The binder covered a largely helical face of a bacterial DUF4404 family protein, where small and nonpolar side chains lay among acidic and basic ones.

Target sequence: MSDDQLRQSLNELRSELERLKVEEALVRERLDALISGVETRLEKPEDTAHLQSLVQDLRQSISQFEVSHPRATGILNQIMVTLGNMGI

Starting antibody Fv: VH: QVQLVQSGAEVKKPGASVKVSCKASGYTFALYFMHWVRQAPGQGLEWIGYIFPDFNLIYYNQKFKNRVTMTRDTSTSTAYMELSRLRSEDTAVYYCARATSDYRFSVKYLDIWGQGTTLTVSS VL: DIQMTQSPSSLSASVGDRVTITCKASQSVYLEGANRLNWYQQKPGKAPKLLIYAASTLASGVPSRFSGSGSGTDFTLTISPVQAEDFATYYCQQLSASSSTFGAGTKLELK

Predicted structure:
Amino acid sequence: MSDDQLRQSLNELRSELERLKVEEALVRERLDALISGVETRLEKPEDTAHLQSLVQDLRQSISQFEVSHPRATGILNQIMVTLGNMGI
Amino acid sequence: QVQLVQSGAEVKKPGASVKVSCKASGYTFALYFMHWVRQAPGQGLEWIGYIFPDFNLIYYNQKFKNRVTMTRDTSTSTAYMELSRLRSEDTAVYYCARATSDYRFSVKYLDIWGQGTTLTVSS
Amino acid sequence: DIQMTQSPSSLSASVGDRVTITCKASQSVYLEGANRLNWYQQKPGKAPKLLIYAASTLASGVPSRFSGSGSGTDFTLTISPVQAEDFATYYCQQLSASSSTFGAGTKLELK
């Protein structure tokens, strides 16, 4: 359910990575690292310290890229909402 | 040319700590995961954990979680691994390794390795 | 907590032979459309060198005599034909976002 929503958002984010231009390495690598962070949450859902660190990194990346890459940051916002719903 | 150059060999007594450095060159240090892997004499490879230097995204193998600290200095493109409360069983070669990703599926693999740092822990 | 079992632990071969090395995971390493399984070569006194990632994708600069196959839990590294420089120990690795385990290694000795 919520895990399925996270996996769907990850697939959408991977599609956005494939659409990035070659010279957009900064955006690509940071989004790919966030994908790894979300995958760790799916594998180790009990790790609350990891979750707190992931949320901080998501917020930082949204702030950094929201003007230049609104589709990608829209997906990051969806991930944030889904993680918030799962933290209960 | 992409390379990872590690600090020199260390000899320590049980109970001490060691801090190994790994200096990257030839690529953007902050944007690639850095892994640490060790190899005891005559043994296979054992994963210690990773750090993503741009964030502070770190994960440790549970075996080491209470004794290992990974840090980095992005201004010098250097990663560090500190291991505390050393025992003779910590005698090994310690490697740093850069991870690269196949972005379609976020598959990671260790494509560039440092030369290794030999740690000897003995009384 | 995934265990990786390699076999054999060692083998001898002549130049020109076909060699297969197997790696078995205690649970599937197929996740989100890809096998999270890598192969490395290590020569004495040297750091490991990447050969194959995602079970079957050859790393840049690696000769085509190396190939990987398998999916899920059972994987194979094939060397054909074996060359003199292939004397080494070979490791499989599973690598996920929260864990990594290497096999115990397979030592290939040239006759």

Binder residues are marked HC or LC for the heavy or light chain, unmarked residues belong to the target, and numbering is sequential along each chain. Every structure and effect on binding was computed, not measured.

At the start, the HC loops lay over Glu29, Arg30, Asp32 and Ala33. LC CDR3 met Glu39, Thr40 and Glu43, while LC CDR1 faced Arg7 and Arg14.

In the LC Ala97→Arg mutant, the predicted hold on the target was far weaker than at the start. The alanine had nestled against Ser36, Glu39 and Thr40, its backbone hydrogen-bonded to Thr40. The mutant could not be placed reliably, perhaps because arginine was too long for so close an approach.

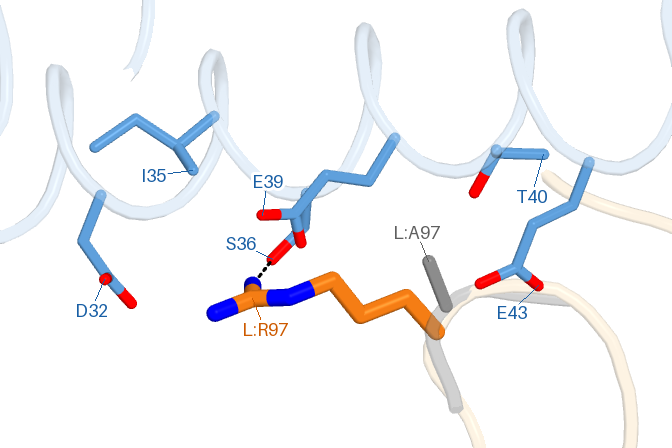
LC Ala97→Arg near Ser36, Glu39 and Thr40, with the old side chain gray, the new one orange and target residues blue. Each close-up shows one of several predicted models, with close polar atoms joined by dashes; the text follows the consensus of the predictions, so the two can differ.

With HC Phe33→His introduced, predicted affinity fell sharply. This CDR1 ring had rested on Ala33 and Ser36, and no dependable binding arrangement emerged with histidine. A more polar ring probably suited that patch poorly.

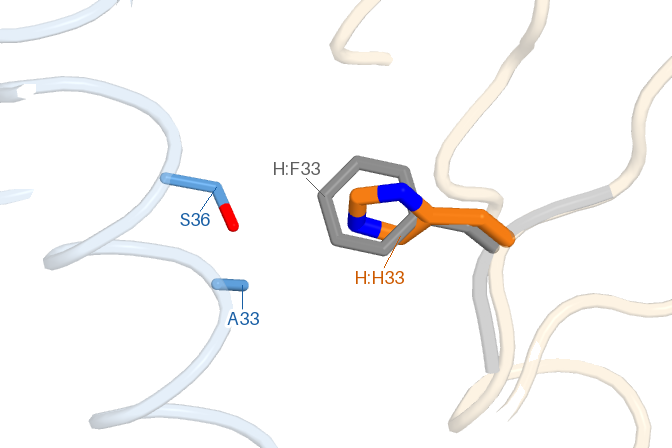
HC Phe33→His beside Ala33 and Ser36.

The LC Leu31→Asp mutant looked like a better binder in the predictions and was carried forward. The CDR1 leucine had only grazed Glu43, and the aspartate sat near that same acid, so local contacts did not explain the gain. Elsewhere, HC Tyr59 and HC Gln62 gained hydrogen bonds to Asp47 and LC Asp1 paired with Lys44, while some bonds to Thr40 and Asp32 disappeared.

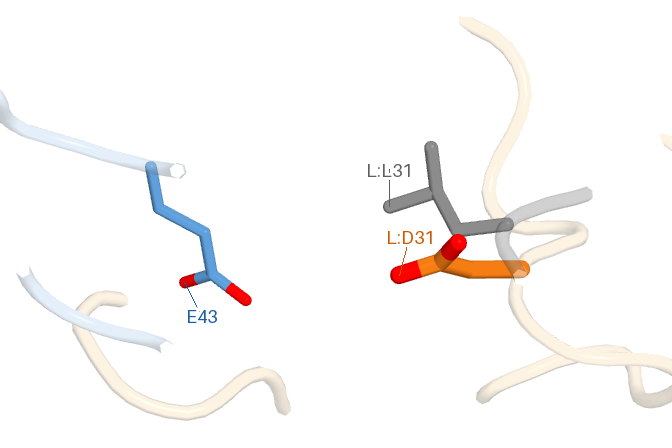
LC Leu31→Asp beside Glu43.

Introduced together, HC Phe52→Ser and HC Ser101→Gly severely compromised computed affinity. The CDR2 phenylalanine had touched Ala33, and the CDR3 serine had hydrogen-bonded to Asp32. Either loss might have mattered, but the mutant gave no trustworthy complex, and the edits could not be separated.

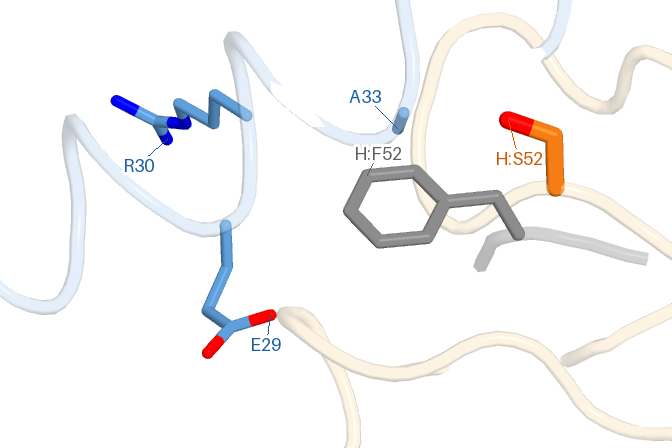
HC Phe52→Ser laid onto the earlier design's pose, near Glu29, Arg30 and Ala33.

LC Glu32→Phe was predicted to make a better binder and joined the best design so far. The glutamate had formed a salt bridge with Arg14, whereas the ring spread across Arg7, Leu10, Asn11, Arg14 and Glu39. Covering leucine and the carbon stems of charged residues probably outweighed the lost pair. Neighbouring LC Asp31 also gained a salt bridge with Arg7.

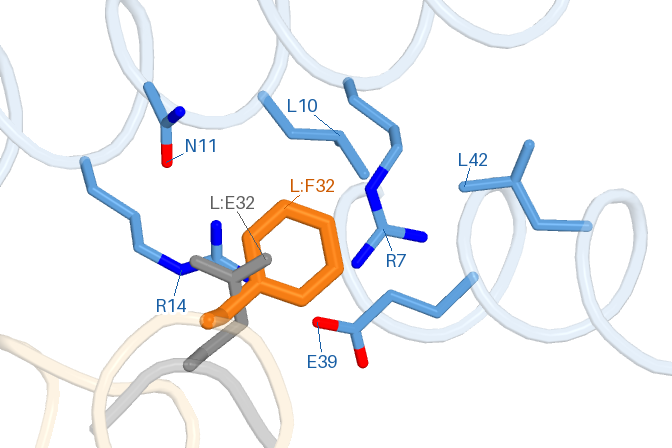
LC Glu32→Phe among Arg7, Leu10, Asn11, Arg14 and Glu39.

After HC Phe105→Tyr, modelled affinity held, and the edit was not kept. The phenylalanine had merely brushed Arg14 and the tyrosine found no lasting partner, suggesting that this CDR3 side chain contributed little directly.

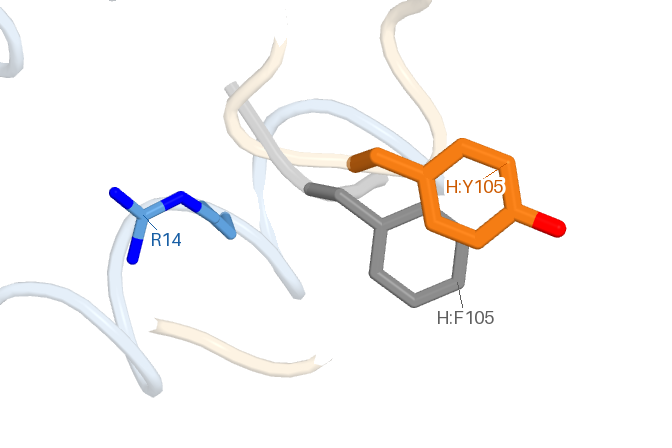
HC Phe105→Tyr near Arg14.

In the HC Phe33→Met mutant, the predicted hold was essentially unchanged, so phenylalanine stayed. Methionine retained the contact with Ala33 but not Ser36. Taken with the histidine result, this suggested that nonpolar character mattered more here than a ring.

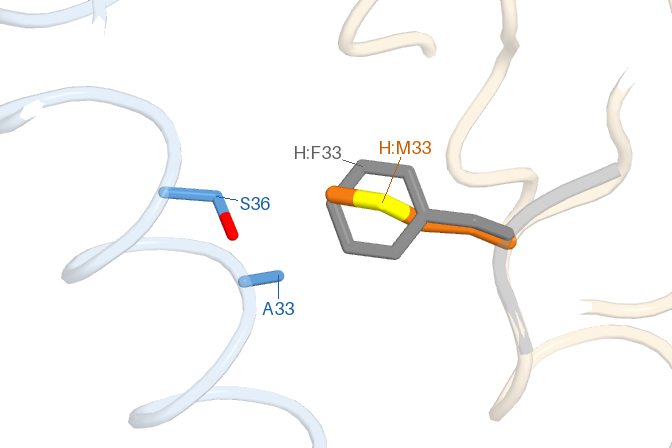
HC Phe33→Met beside Ala33 and Ser36.

With HC Tyr103→Asn and LC Ala97→Ser introduced, computed affinity fell steeply. The tyrosine had spanned Leu17, Arg28, Glu29 and Asp32, hydrogen-bonding to Glu29, but asparagine reached only Arg28. The serine kept the backbone bond to Thr40, lost that to Glu43 and added a hydrogen bond to Glu39. Reduced coverage by HC CDR3 was a plausible cause, though not an isolated one.

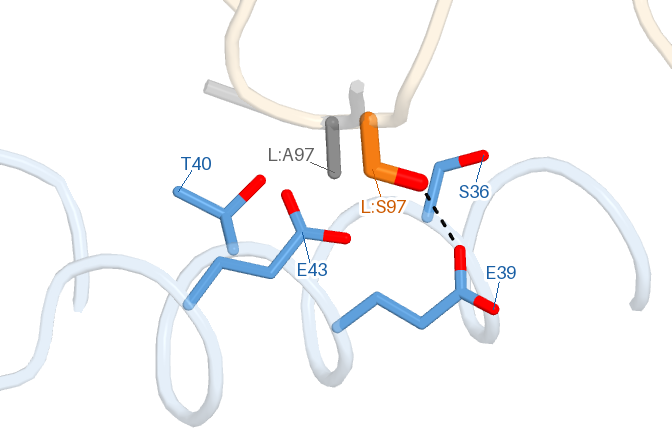
LC Ala97→Ser among Ser36, Glu39, Thr40 and Glu43.

The mutant combining HC Ser106→Val and LC Ser96→Arg looked, by prediction, like a far worse binder than the best design so far. These CDR3 serines had hydrogen-bonded to Arg14 and Glu43, respectively. Lost hydroxyls or added bulk could have been responsible, but no reliable placement emerged to show which.

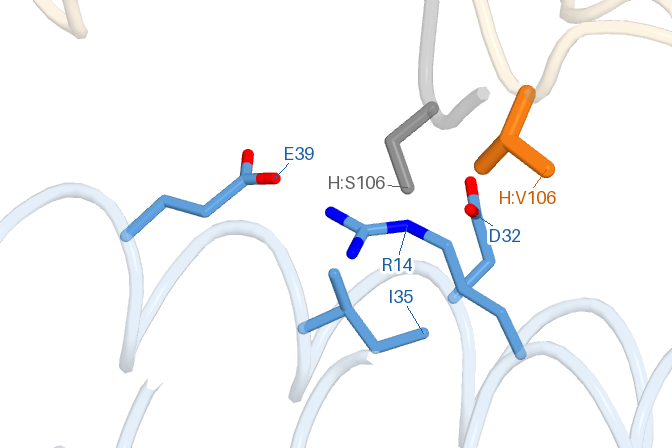
HC Ser106→Val laid onto the earlier design's pose, near Arg14, Asp32, Ile35 and Glu39.

Introduced into CDR2, HC Phe55→Tyr conserved predicted affinity and was not adopted. Both rings lay against Arg30, Leu34 and Asp57. Tyrosine gave up Ala33 and hydrogen-bonded to Ser61, a trade that, with shifts elsewhere, apparently came out even.

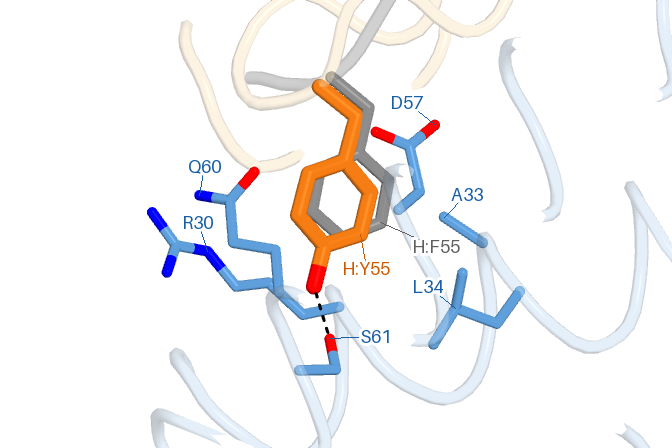
HC Phe55→Tyr near Arg30, Leu34, Asp57 and Ser61.

HC Leu57→Phe with LC Phe32→Arg was predicted to make a worse binder. The new HC ring reached Gly37 and His50 in place of Ala33. The arginine formed salt bridges with Glu39 and Glu43, but abandoned Arg7, Leu10 and Asn11 and brought positive charge near Arg14. LC Asp31 also lost its bridge to Arg7. These LC losses may have dominated, though neither edit was tested alone.

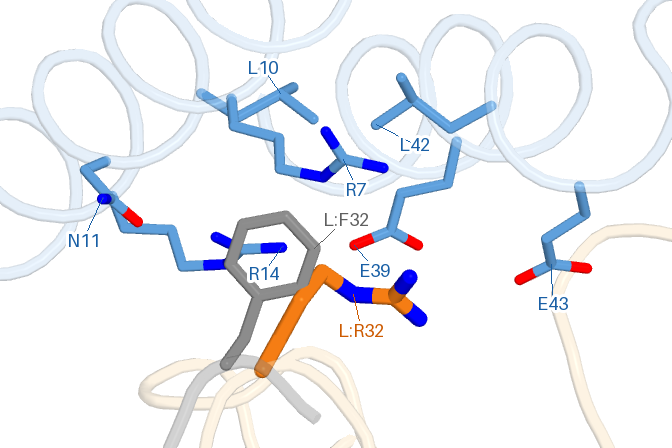
LC Phe32→Arg among Arg7, Leu10, Arg14, Glu39 and Glu43.

As a result of HC Ser106→Phe, modelled affinity decreased. A hydrogen bond to Arg14 gave way to packing against Arg14, Leu17 and Glu18, while HC Tyr103 lost its packing on Glu29 and HC Arg104 left Glu18. The ring seemed to win its contacts at the expense of the surrounding loop.

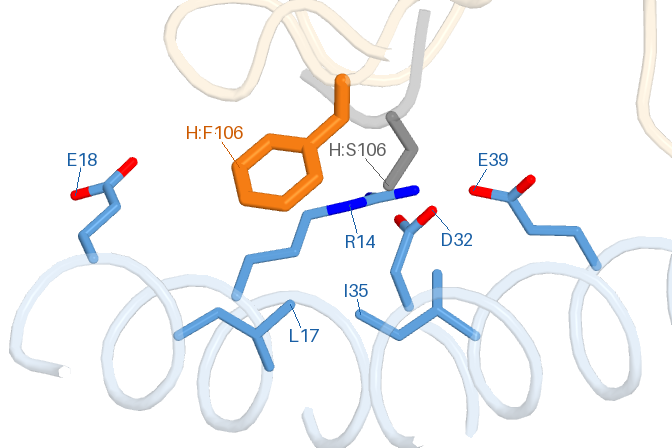
HC Ser106→Phe near Arg14, Leu17 and Glu18.

In the HC Ser101→Asn mutant, the expected hold on the target was about the same, and serine stayed. Both side chains hydrogen-bonded to Asp32, so either small donor appeared adequate.

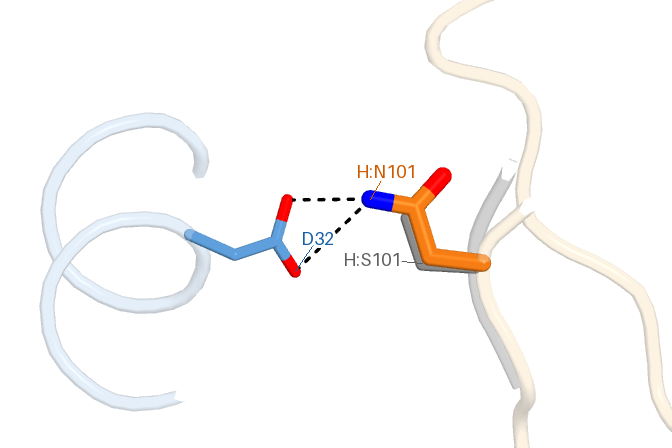
HC Ser101→Asn beside Asp32.

With HC Phe52→Met and HC Leu57→Trp introduced, predicted affinity rose, and both edits were carried forward. Where leucine had touched only Ala33, tryptophan also covered Leu34, Gly37, His50, Leu54 and Asp57, hydrogen-bonding to the last. Methionine scarcely reached Ala33, on which the phenylalanine had rested. The indole's broad face and NH donor offered the likelier explanation, but the gain belonged to the pair.

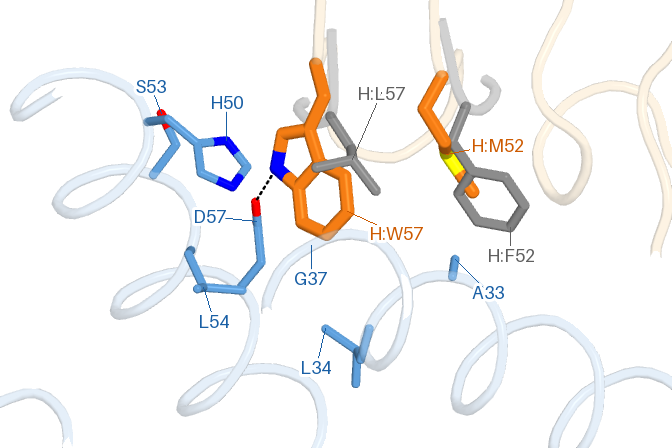
HC Leu57→Trp and HC Phe52→Met near Ala33, Leu34, Gly37, His50, Leu54 and Asp57.

The HC Tyr59→Ile mutant was modelled as neither a better nor a worse binder than the best design so far, and was set aside. The tyrosine had leaned on Thr40 and Lys44 and bonded to Asp47, whereas isoleucine just skimmed Thr40. Those contacts were apparently dispensable, or offset by new packing elsewhere on Ala33 and Glu43.

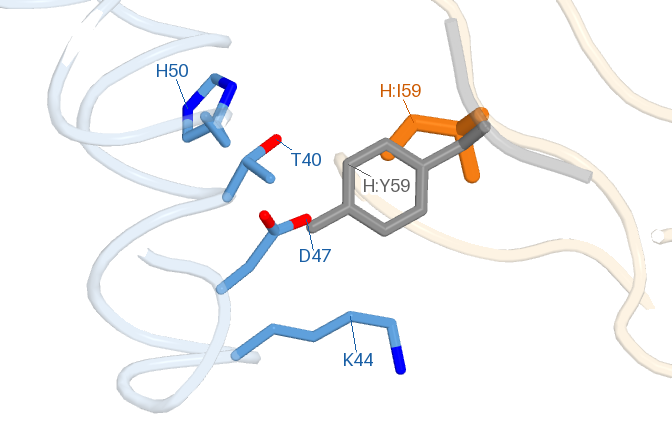
HC Tyr59→Ile near Thr40, Lys44 and Asp47.

Introduced together, HC Tyr103→Arg and LC Ala97→Ser conserved computed affinity, and neither was kept. By then the tyrosine rested only on Glu18. Arginine preserved that contact and bonded to the Leu20 backbone, but lay against the like-charged Arg28. The serine retained both backbone bonds, to Thr40 and Glu43, and added a hydrogen bond to Glu39.

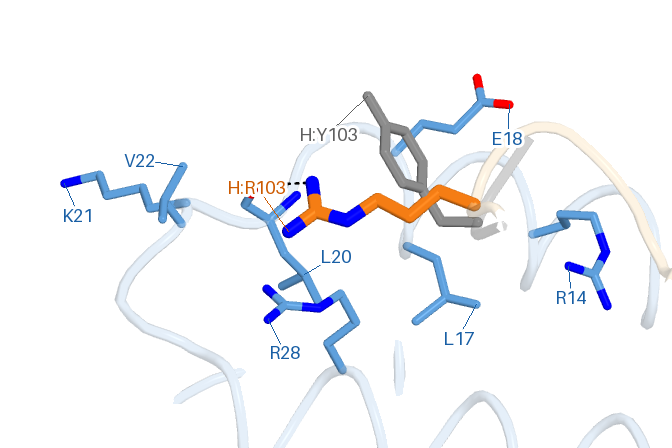
HC Tyr103→Arg near Glu18, Leu20 and Arg28.

HC Tyr103→Arg alone was predicted to be a neutral change, and tyrosine stayed. Arginine exchanged the Glu18 contact for a backbone bond to Arg14 and again lay against Arg28. The comparison implied that LC Ala97→Ser was neutral here too. That cast suspicion on HC Tyr103→Asn for the earlier steep fall, although the background had differed.

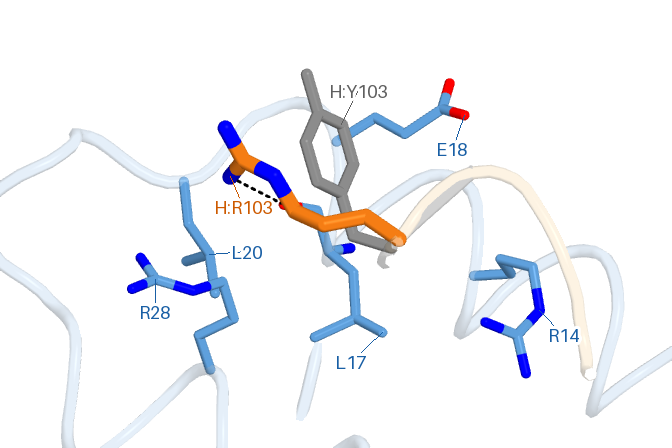
HC Tyr103→Arg near Arg14, Glu18 and Arg28.

The best design overall carried LC Leu31→Asp, LC Glu32→Phe, HC Phe52→Met and HC Leu57→Trp. It was predicted to bind far better than the start, with a confidently modelled interface.

Final sequence: VH: QVQLVQSGAEVKKPGASVKVSCKASGYTFALYFMHWVRQAPGQGLEWIGYIMPDFNWIYYNQKFKNRVTMTRDTSTSTAYMELSRLRSEDTAVYYCARATSDYRFSVKYLDIWGQGTTLTVSS VL: DIQMTQSPSSLSASVGDRVTITCKASQSVYDFGANRLNWYQQKPGKAPKLLIYAASTLASGVPSRFSGSGSGTDFTLTISPVQAEDFATYYCQQLSASSSTFGAGTKLELK

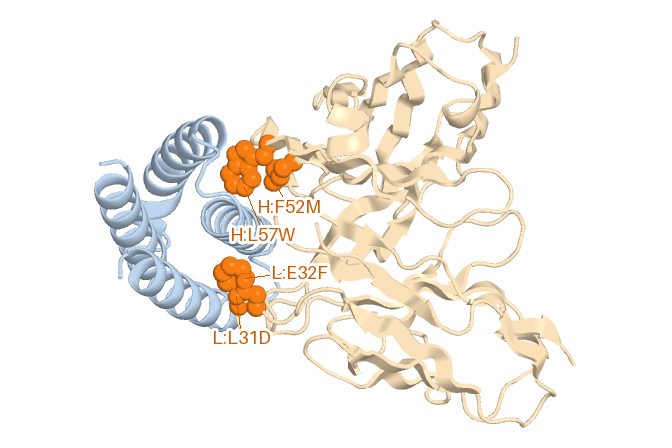
The whole final complex, with the target pale blue, the binder pale orange and side chains that differ from the start as orange spheres.

Against this target, the predictions favored broad aromatic side chains on two patches: LC Phe32 over Arg7, Leu10, Glu39 and Leu42, and HC Trp57, tested only alongside HC Met52, between the helical stretches bearing Leu34 and Leu54. They also favored aspartate at LC 31, which ended up paired with Arg7, a nonpolar residue at HC 33 over Ala33, and either phenylalanine or tyrosine at HC 55.

Small residues carried much of the polar interface: a hydrogen-bond donor at HC 101 for Asp32, serine at HC 106, and the compact LC 96–98 stretch against Thr40 and Glu43. Salt bridges from HC Asp54 to Arg30 and HC Lys108 to Asp32 were present at both start and finish, but went untested. HC 59 and HC 105 tolerated the replacements tried, and HC 103 accepted a long arginine.

The predictions argued against bulk at LC 97 or HC 106 and histidine at HC 33. Less certainly, because the evidence came from paired edits, they disfavored arginine at LC 32 or LC 96, asparagine at HC 103, and trimming HC 52 and HC 101 together.